User: What part of the target does this minibinder cover? The target is a HicB-like antitoxin of toxin-antitoxin system domain-containing protein from bacteria.
Target sequence: MNIPILYEKIIEKDFPEGYYYAHIPTLNLTTHGLGIEGAKSAAGDLIRLWLDEKTANNEPVNLNEEYLFSTIKM
Starting binder sequence: GEPAVPTYNLNAIVSLEDDDGDRVRVIVSELVRRSDDEDLAEVVRAALAESLSTVPEVADVIDDILDALDDSVVVRVAPDNGTVSVRLRVRLR

Structure prediction before any mutation:
């Protein structure tokens, strides 16, 4: 099972250096961590919490939705 | 060098169900800073309270949510990645 993650470097006043957001667009979840590895690990933990919550409520999770990434030049 | 204040990534899912069976689910993702003399549980509790106060659906029941955190909570700290994971299930009356 492969769940896409989009990383975004956090550039905010008073936020520690080297942190990234990890966006999980197919589940509409976001978290963060130190470096890409930390953000990915935190995302994995959040995804597990979310899936456990869905299972506990007997709710389906659609993990087969297509996810496409592109850019546009301005 | 200057030592940084220890920081943690808070991941929390709060699920509330009222008497009518309606469910509200709030997801909290915060950076939590803890100095050496602070209790991590109290810092996490404060971070949840502040974040949840901005959610109108749960504003009236924040005390019930925080009581659930104090009484019985699945809290997992991953020392290597610095994440605190919390999952709460609250049934409203």
């Amino acid at each position: 099972m492969n769940i896409p993650i989009l990383y975004e470097k956090i550039i905010e006043k008073d936020f520690p250096e080297g942190y990234y957001y990890a966006h999980i667009p197919t589940l509409n979840l976001t978290t963060h961590g130190l470096g890409i590895e930390g953000a990915k690990s935190a995302a994995g933990d959040l995804i597990r919490l979310w899936l456990d919550e869905k299972t506990a409520n007997n709710e389906p999770v659609n993990l087969n939705e297509e996810y496409l990434f592109s850019t546009i030049k301005m | 060098g200057e030592p940084a204040v220890p920081t943690y990534n808070l991941n929390a899912i709060v699920s509330l169900e009222d008497d009518d069976g309606d469910r509200v689910r709030v997801i909290v993702s915060e950076l939590v800073r803890r100095s050496d003399d602070e209790d991590l549980a109290e810092v996490v509790r404060a971070a949840l309270a502040e974040s949840l106060s901005t959610v109108p659906e749960v504003a009236d029941v924040i005390d019930d949510i925080l009581d659930a955190l104090d009484d019985s909570v699945v809290v997992r700290v991953a020392p290597d990645n610095g994440t605190v994971s919390v999952r709460l299930r609250v049934r409203l009356r």

Advisor: It covers a mixed surface. On the target, a strand running from Leu29 to Gly33 offers polar edges, while Phe15, Pro16 and Tyr19 form a greasy patch nearby. The helical part adds Leu46, Leu49 and Trp50, ringed by acids: Asp45, Asp52, Glu53 and Glu59. The binder answers mostly with its strands 1, 2 and 4. Its Ile13 and Ile27 meet the greasy helix side, its arginines 23, 25, 87 and 89 face the acidic rim and Asn57, and its Asn9, Asn11 and Ser29 hydrogen-bond around the target strand. Nobody has measured any of this: the structures and the effects of every substitution are computed.

User: Start with Ala78, in the binder's strand 3. Does the A78R mutant bind the target more tightly or more loosely than the starting design?

Advisor: Neither; it is predicted to bind about as well. Ala78 hardly contacts the target's Asp45, whereas Arg78 lies against it and forms a salt bridge. Meanwhile the binder's Ile13 loses its packing on Leu46, which may offset the gain. The starting design stays the running best.

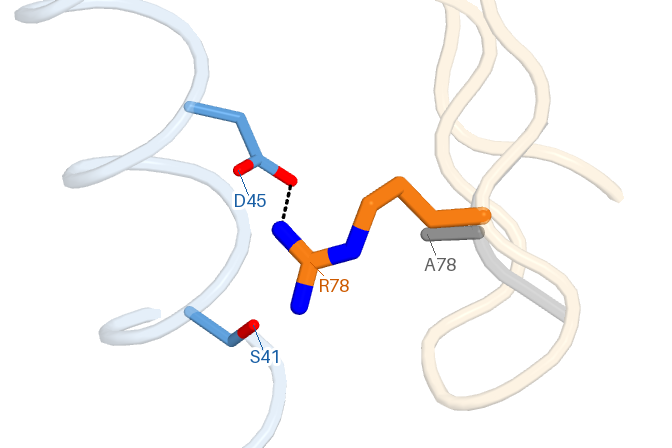
Close-up of A78R, with the old side chain gray, the new one orange, and the target's Ser41 and Asp45 blue. Dashes in these pictures mark polar contacts in a single prediction; the description keeps to bonds found in a majority of the models.

User: Is the S29F mutant a stronger binder than the running best?

Advisor: No, it is predicted to be weaker. Ser29, in strand 2, hydrogen-bonds to the backbone of the target's Thr30 and packs against Thr31. The model can't place Phe29 reliably, so its new contacts are unknown. A likely reason is that a large, nonpolar ring can't replace serine's hydrogen bond. Ser29 stays.

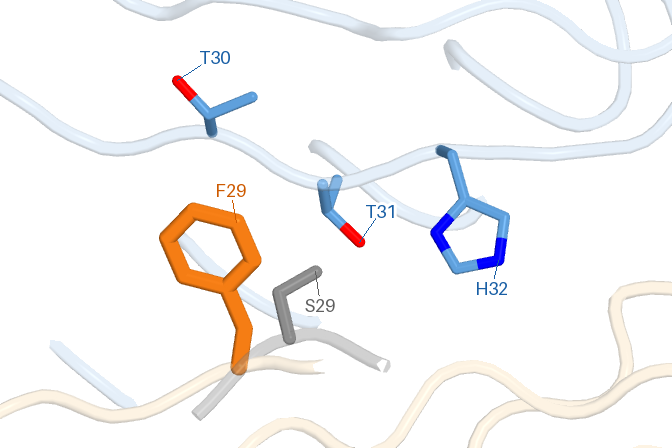
Close-up of S29F beside the target's Thr30, Thr31 and His32.

User: Up, down or flat: how does the R25Q + L31S mutant affect binding?

Advisor: Down, by prediction. Both residues are in strand 2. Arg25 packs on the target's Trp50 and Glu53 and forms salt bridges with Glu53 and Glu59, despite the like charge of Lys54 close by. Leu31 covers Phe15, Pro16, Tyr19 and His32. Neither replacement is placed with confidence. The pair trades a positive charge and a greasy side chain for smaller polar groups, which plausibly suits neither patch, but the two shares can't be separated. The running best is unchanged.

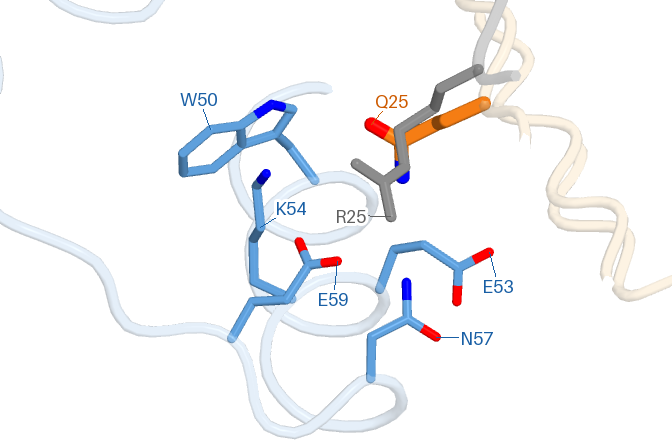
Close-up of R25Q beside the target's Trp50, Glu53, Lys54, Asn57 and Glu59.

User: Does the N81S mutant bind more tightly or more loosely than the running best?

Advisor: Neither; the prediction is about equal. Asn81, in a loop, packs on the target's Ser41 and hydrogen-bonds to it. Ser81 hydrogen-bonds to Asp45 instead. One polar contact replaces another, which may be why little changes. Asn81 is kept.

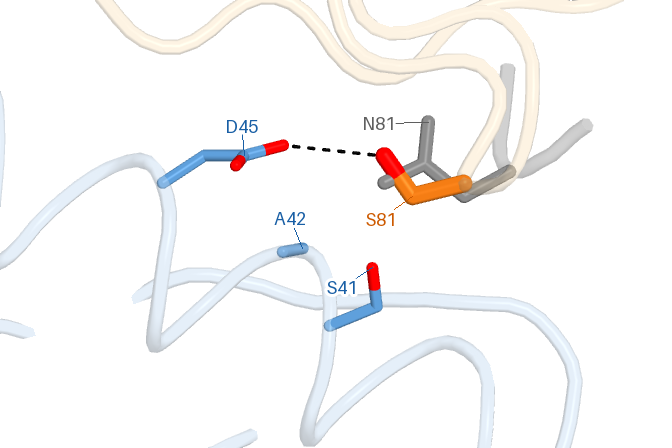
Close-up of N81S beside the target's Ser41, Ala42 and Asp45.

User: Is the T7V mutant a stronger binder than the running best?

Advisor: No, it is predicted to be equivalent. Thr7, in strand 1, hydrogen-bonds to the target's Tyr19; Val7 loses that bond and makes only slight contact with the same tyrosine. The hydrogen bond therefore seems to contribute little here. Thr7 stays.

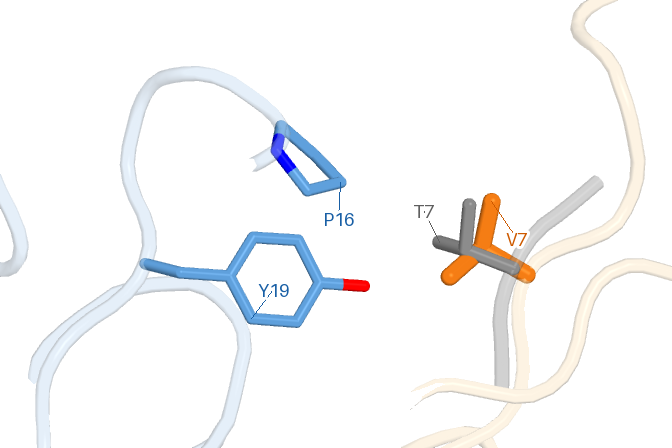
Close-up of T7V beside the target's Pro16 and Tyr19.

User: Up, down or flat: how does the N9T mutant affect binding?

Advisor: Up, and by a large predicted margin. Asn9, in strand 1, packs on the target's His32 and hydrogen-bonds to both its side chain and its backbone. Thr9 shows the very same contacts, so they don't explain the gain. N9T is carried forward, and the running best now has Thr9.

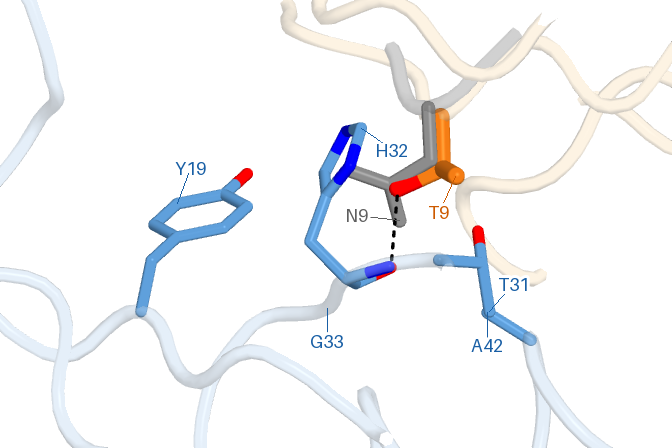
Close-up of N9T beside the target's Tyr19, Thr31, His32, Gly33 and Ala42.

User: Next along strand 1 is Asn11. Does the N11M mutant bind more tightly or more loosely than the running best?

Advisor: More loosely, according to the prediction. Asn11 hydrogen-bonds to the target's Thr31 and to the backbone of Ala42, and packs on Leu46. Met11 packs on all three but forms no hydrogen bonds. Nearby, the backbone bond from the binder's Glu30 to His32 also disappears. The likely cost is polar groups on the target left without a partner. Asn11 stays.

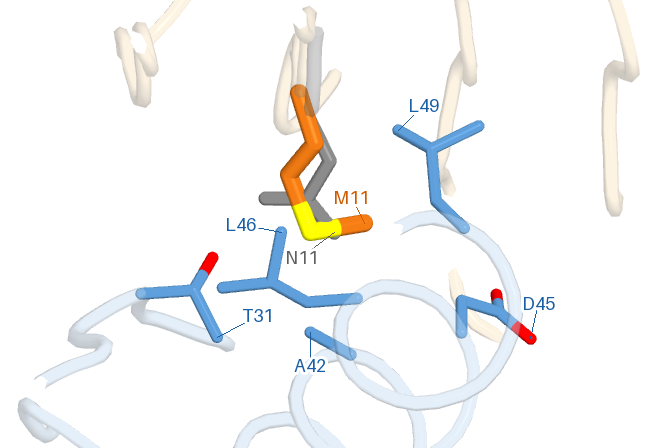
Close-up of N11M beside the target's Thr31, Ala42, Asp45, Leu46 and Leu49.

User: Is the S85F + R89Q mutant a stronger binder than the running best?

Advisor: No, it is predicted to be far weaker. Both positions lie in strand 4. Ser85 hydrogen-bonds to the target's Asp45 and packs on Leu49; Arg89 packs on Ala56 and hydrogen-bonds to Asn57. Neither new side chain is placed reliably. Phenylalanine's bulk and the lost arginine charge are both plausible causes, and this mutant can't tell them apart. Neither substitution is kept.

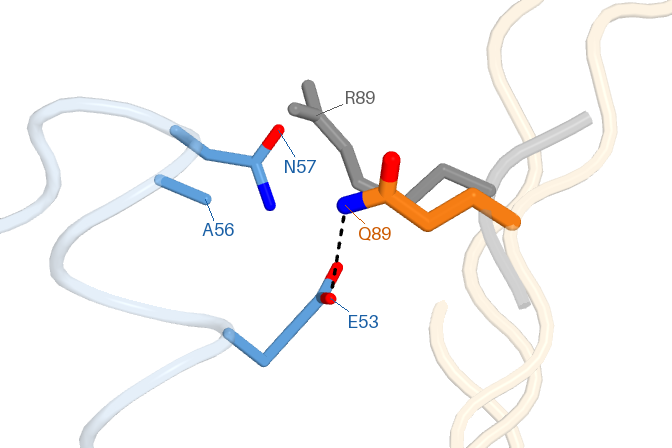
Close-up of R89Q beside the target's Glu53, Ala56 and Asn57.

User: Up, down or flat: how does the E30V mutant affect binding?

Advisor: Up, by prediction. Glu30, in strand 2, reaches the target's His32 through a backbone hydrogen bond, not through its acidic side chain. With Val30 that bond passes to the backbone of the neighboring Leu31, and the binder's Asn81 gains a hydrogen bond to Asp45. Those shifts don't clearly account for the improvement. E30V joins N9T in the running best.

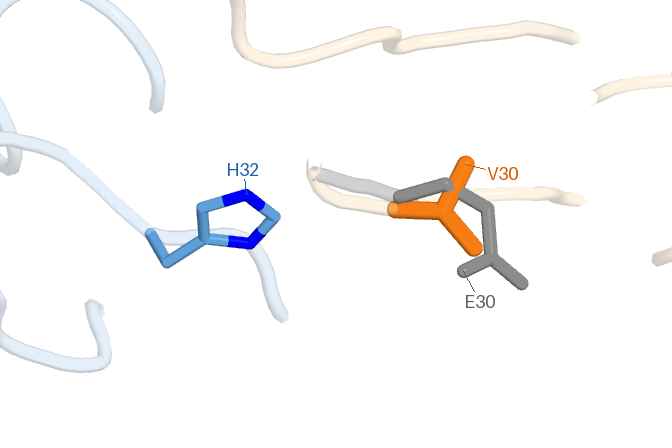
Close-up of E30V beside the target's His32.

User: Does the V86P mutant bind more tightly or more loosely than the running best?

Advisor: Far more loosely, the model predicts. Val86, in strand 4, only grazes the target's Leu49, and Pro86 has no lasting contact at all. Yet the whole pose shifts: Thr9 loses its bond to the His32 side chain, Arg33 its bond to the backbone of Asp14, and Asn81 its bond to Ser41. New hydrogen bonds from Asn11 to Asp45 and from Arg23 to Asn57 don't make up for this. Rigid proline probably disturbs the strand itself. Val86 stays.

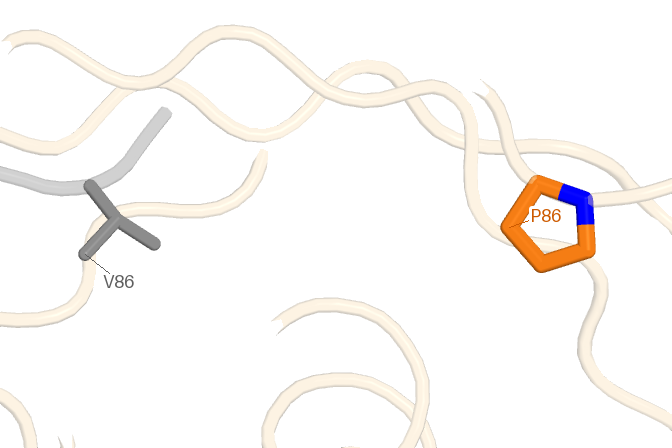
Close-up of V86P, the old binder laid onto the new pose, with no target residue near enough to be drawn.

User: Back to position 9. Is the T9H mutant a stronger binder than the running best?

Advisor: No, it is predicted to be far weaker. Thr9 packs on the target's His32 and bonds to its side chain and backbone. His9 can't be placed with confidence, so what replaces those contacts is unclear. Its much larger ring may simply not fit the space threonine fills. Thr9 stays.

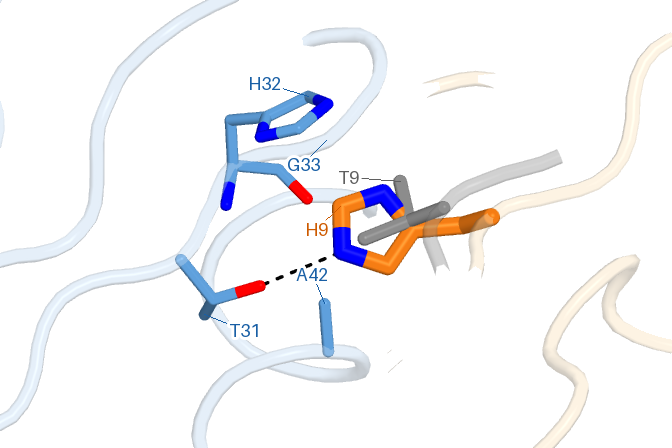
Close-up of T9H beside the target's Thr31, His32, Gly33 and Ala42.

User: Up, down or flat: how does the T9N + S29P mutant affect binding?

Advisor: Down, and steeply, by prediction. T9N restores the starting residue at a position where threonine was predicted to be far better, so some loss is expected from that alone. S29P removes the serine that hydrogen-bonds to the backbone of the target's Thr30 and packs on Thr31; proline's side chain can't form such a bond. Neither new side chain is placed reliably, and proline's own share isn't isolated. The running best is unchanged.

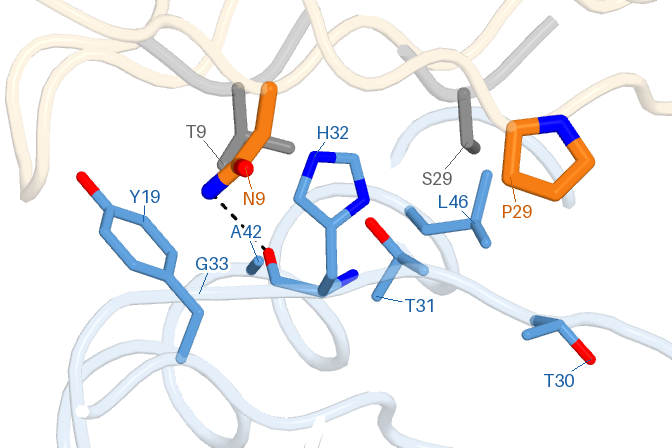
Close-up of T9N + S29P beside the target's Tyr19, Thr30, Thr31, His32, Gly33, Ala42 and Leu46.

User: Does the S85I mutant bind more tightly or more loosely than the running best?

Advisor: Far more loosely, by prediction. Ser85 packs on the target's Leu49; Ile85 packs there and on Asp45 as well. Around it, Thr83 loses its packing on Asp45, and Arg87 moves off Asp52 and Glu53 onto Leu49. The bulkier side chain probably crowds its neighbors and sets a greasy surface against an acid. Ser85 is kept.

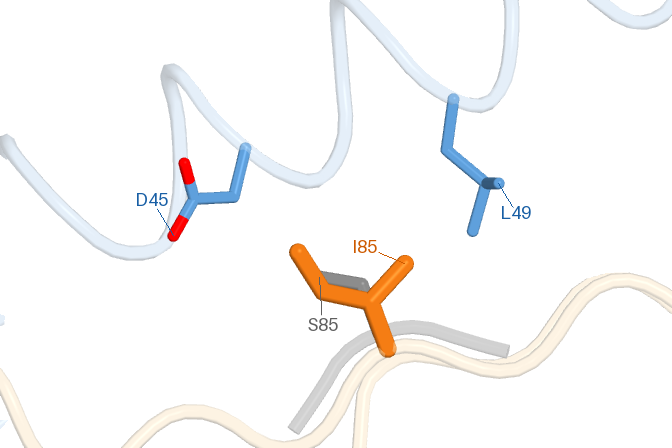
Close-up of S85I beside the target's Asp45 and Leu49.

User: Is the N11V mutant a stronger binder than the running best?

Advisor: No, it is predicted to be far weaker. Val11 packs on the target's Leu46 and Leu49 but gives up Asn11's hydrogen bonds to Thr31 and to the backbone of Ala42. Elsewhere, Arg23 exchanges its salt bridge with Glu59 for a hydrogen bond to Asn57, and Asn81 loses its bond to Asp45. As with methionine, extra greasy contact doesn't seem to repay the lost polar ones. Asn11 stays.

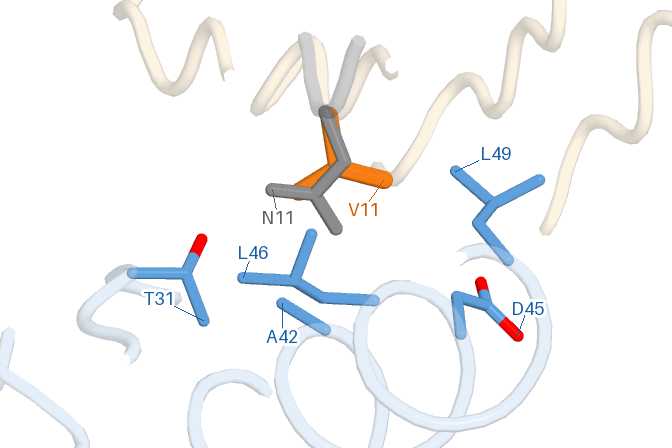
Close-up of N11V beside the target's Thr31, Ala42, Asp45, Leu46 and Leu49.

User: Up, down or flat: how does the T9L + L31V mutant affect binding?

Advisor: Down, again by a large predicted margin. Leu9 packs on the target's His32 and Ala42 but has none of Thr9's hydrogen bonds. Val31 keeps the backbone bond to His32 and packs on that residue, but no longer covers Phe15, Pro16 and Tyr19. Arg33 also loses its bond to the backbone of Asp14. Lost polar contact at one site and lost greasy cover at the other could each contribute; the shares are unknown. Neither substitution is kept.

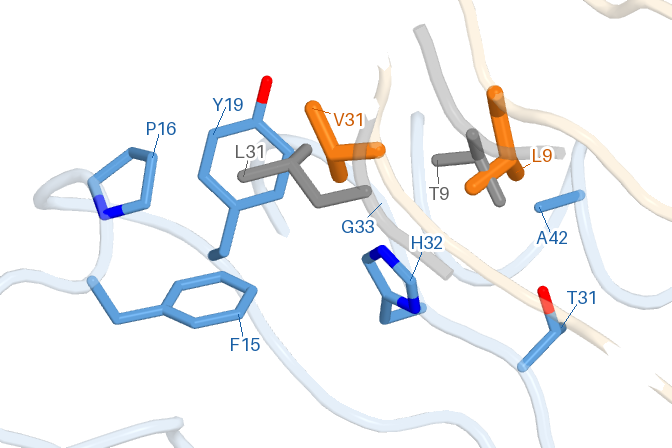
Close-up of T9L + L31V beside the target's Phe15, Pro16, Tyr19, Thr31, His32, Gly33 and Ala42.

User: Does the V32L + T83I mutant bind more tightly or more loosely than the running best?

Advisor: More tightly, by prediction. Position 32, in strand 2, has no steady contact with the target before or after. In strand 4, Thr83 packs on Asp45, while Ile83 also reaches Ser41 and Ala42. Asn11 and Ser85 gain hydrogen bonds to Asp45, though Asn81 loses its contacts with Ser41 and Asp45, and Arg23 again swaps Glu59 for Asn57. The wider packing of Ile83 may help, but neither substitution is tested alone. Both are carried forward.

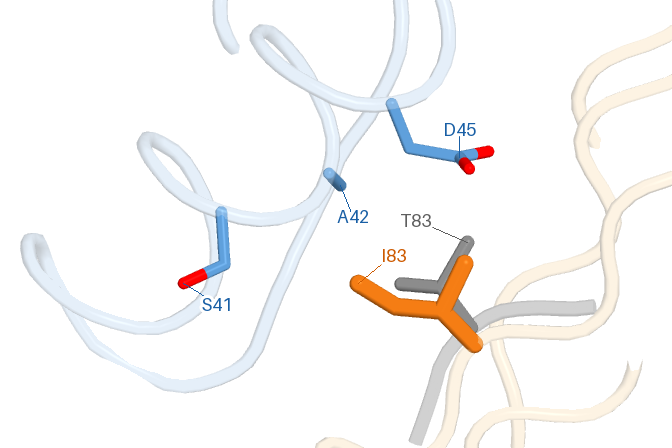
Close-up of T83I beside the target's Ser41, Ala42 and Asp45.

User: Which design is the overall best, then?

Advisor: The one carrying N9T, E30V, V32L and T83I, which is predicted to bind far better than the starting design.
Final binder sequence: GEPAVPTYTLNAIVSLEDDDGDRVRVIVSVLLRRSDDEDLAEVVRAALAESLSTVPEVADVIDDILDALDDSVVVRVAPDNGIVSVRLRVRLR

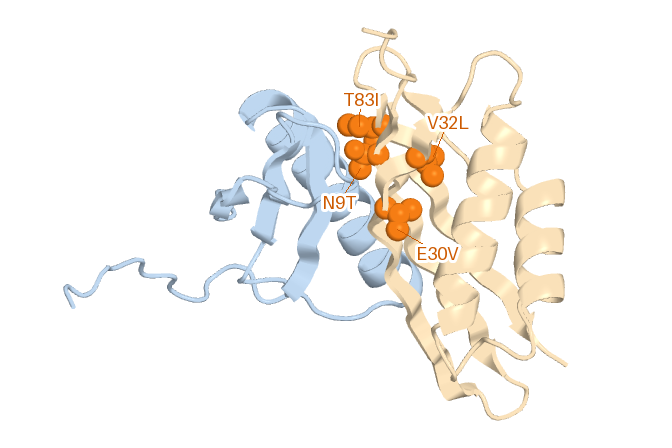
The whole final complex, target pale blue and binder pale orange, with the side chains that differ from the start as orange spheres.

User: So what does this target want from a binder?

Advisor: At its strand, the predictions favor compact polar side chains. Threonine at binder position 9 does best beside His32; asparagine is weaker, histidine far weaker, and leucine fares badly in a pair. Position 11 favors asparagine, which bonds to Thr31 and the Ala42 backbone, over methionine or valine. Position 29 favors serine over phenylalanine; proline there is tested only alongside T9N.

Next to Leu49 and Asp45, position 85 favors small serine over isoleucine, and phenylalanine fails there only in a pair. Isoleucine at 83 looks promising, with its credit shared with V32L. Valine beats glutamate at 30, for reasons the contacts leave open.

Greasy side chains suit the greasy patches: Leu31 over Phe15, Pro16 and Tyr19, and Ile13 and Ile27 around Trp50. Arginines at 23, 25, 87 and 89 suit the acidic rim and Asn57. Support here is looser: positions 25, 31 and 89 are changed only in pairs, and 13, 23, 27 and 87 never.

The predictions advise against proline at 86, inside a strand, and against trading hydrogen bonds for bulk at 9, 11 or 29. Positions 7, 78 and 81 look tolerant: the single substitutions tried there change little, even when one adds a salt bridge.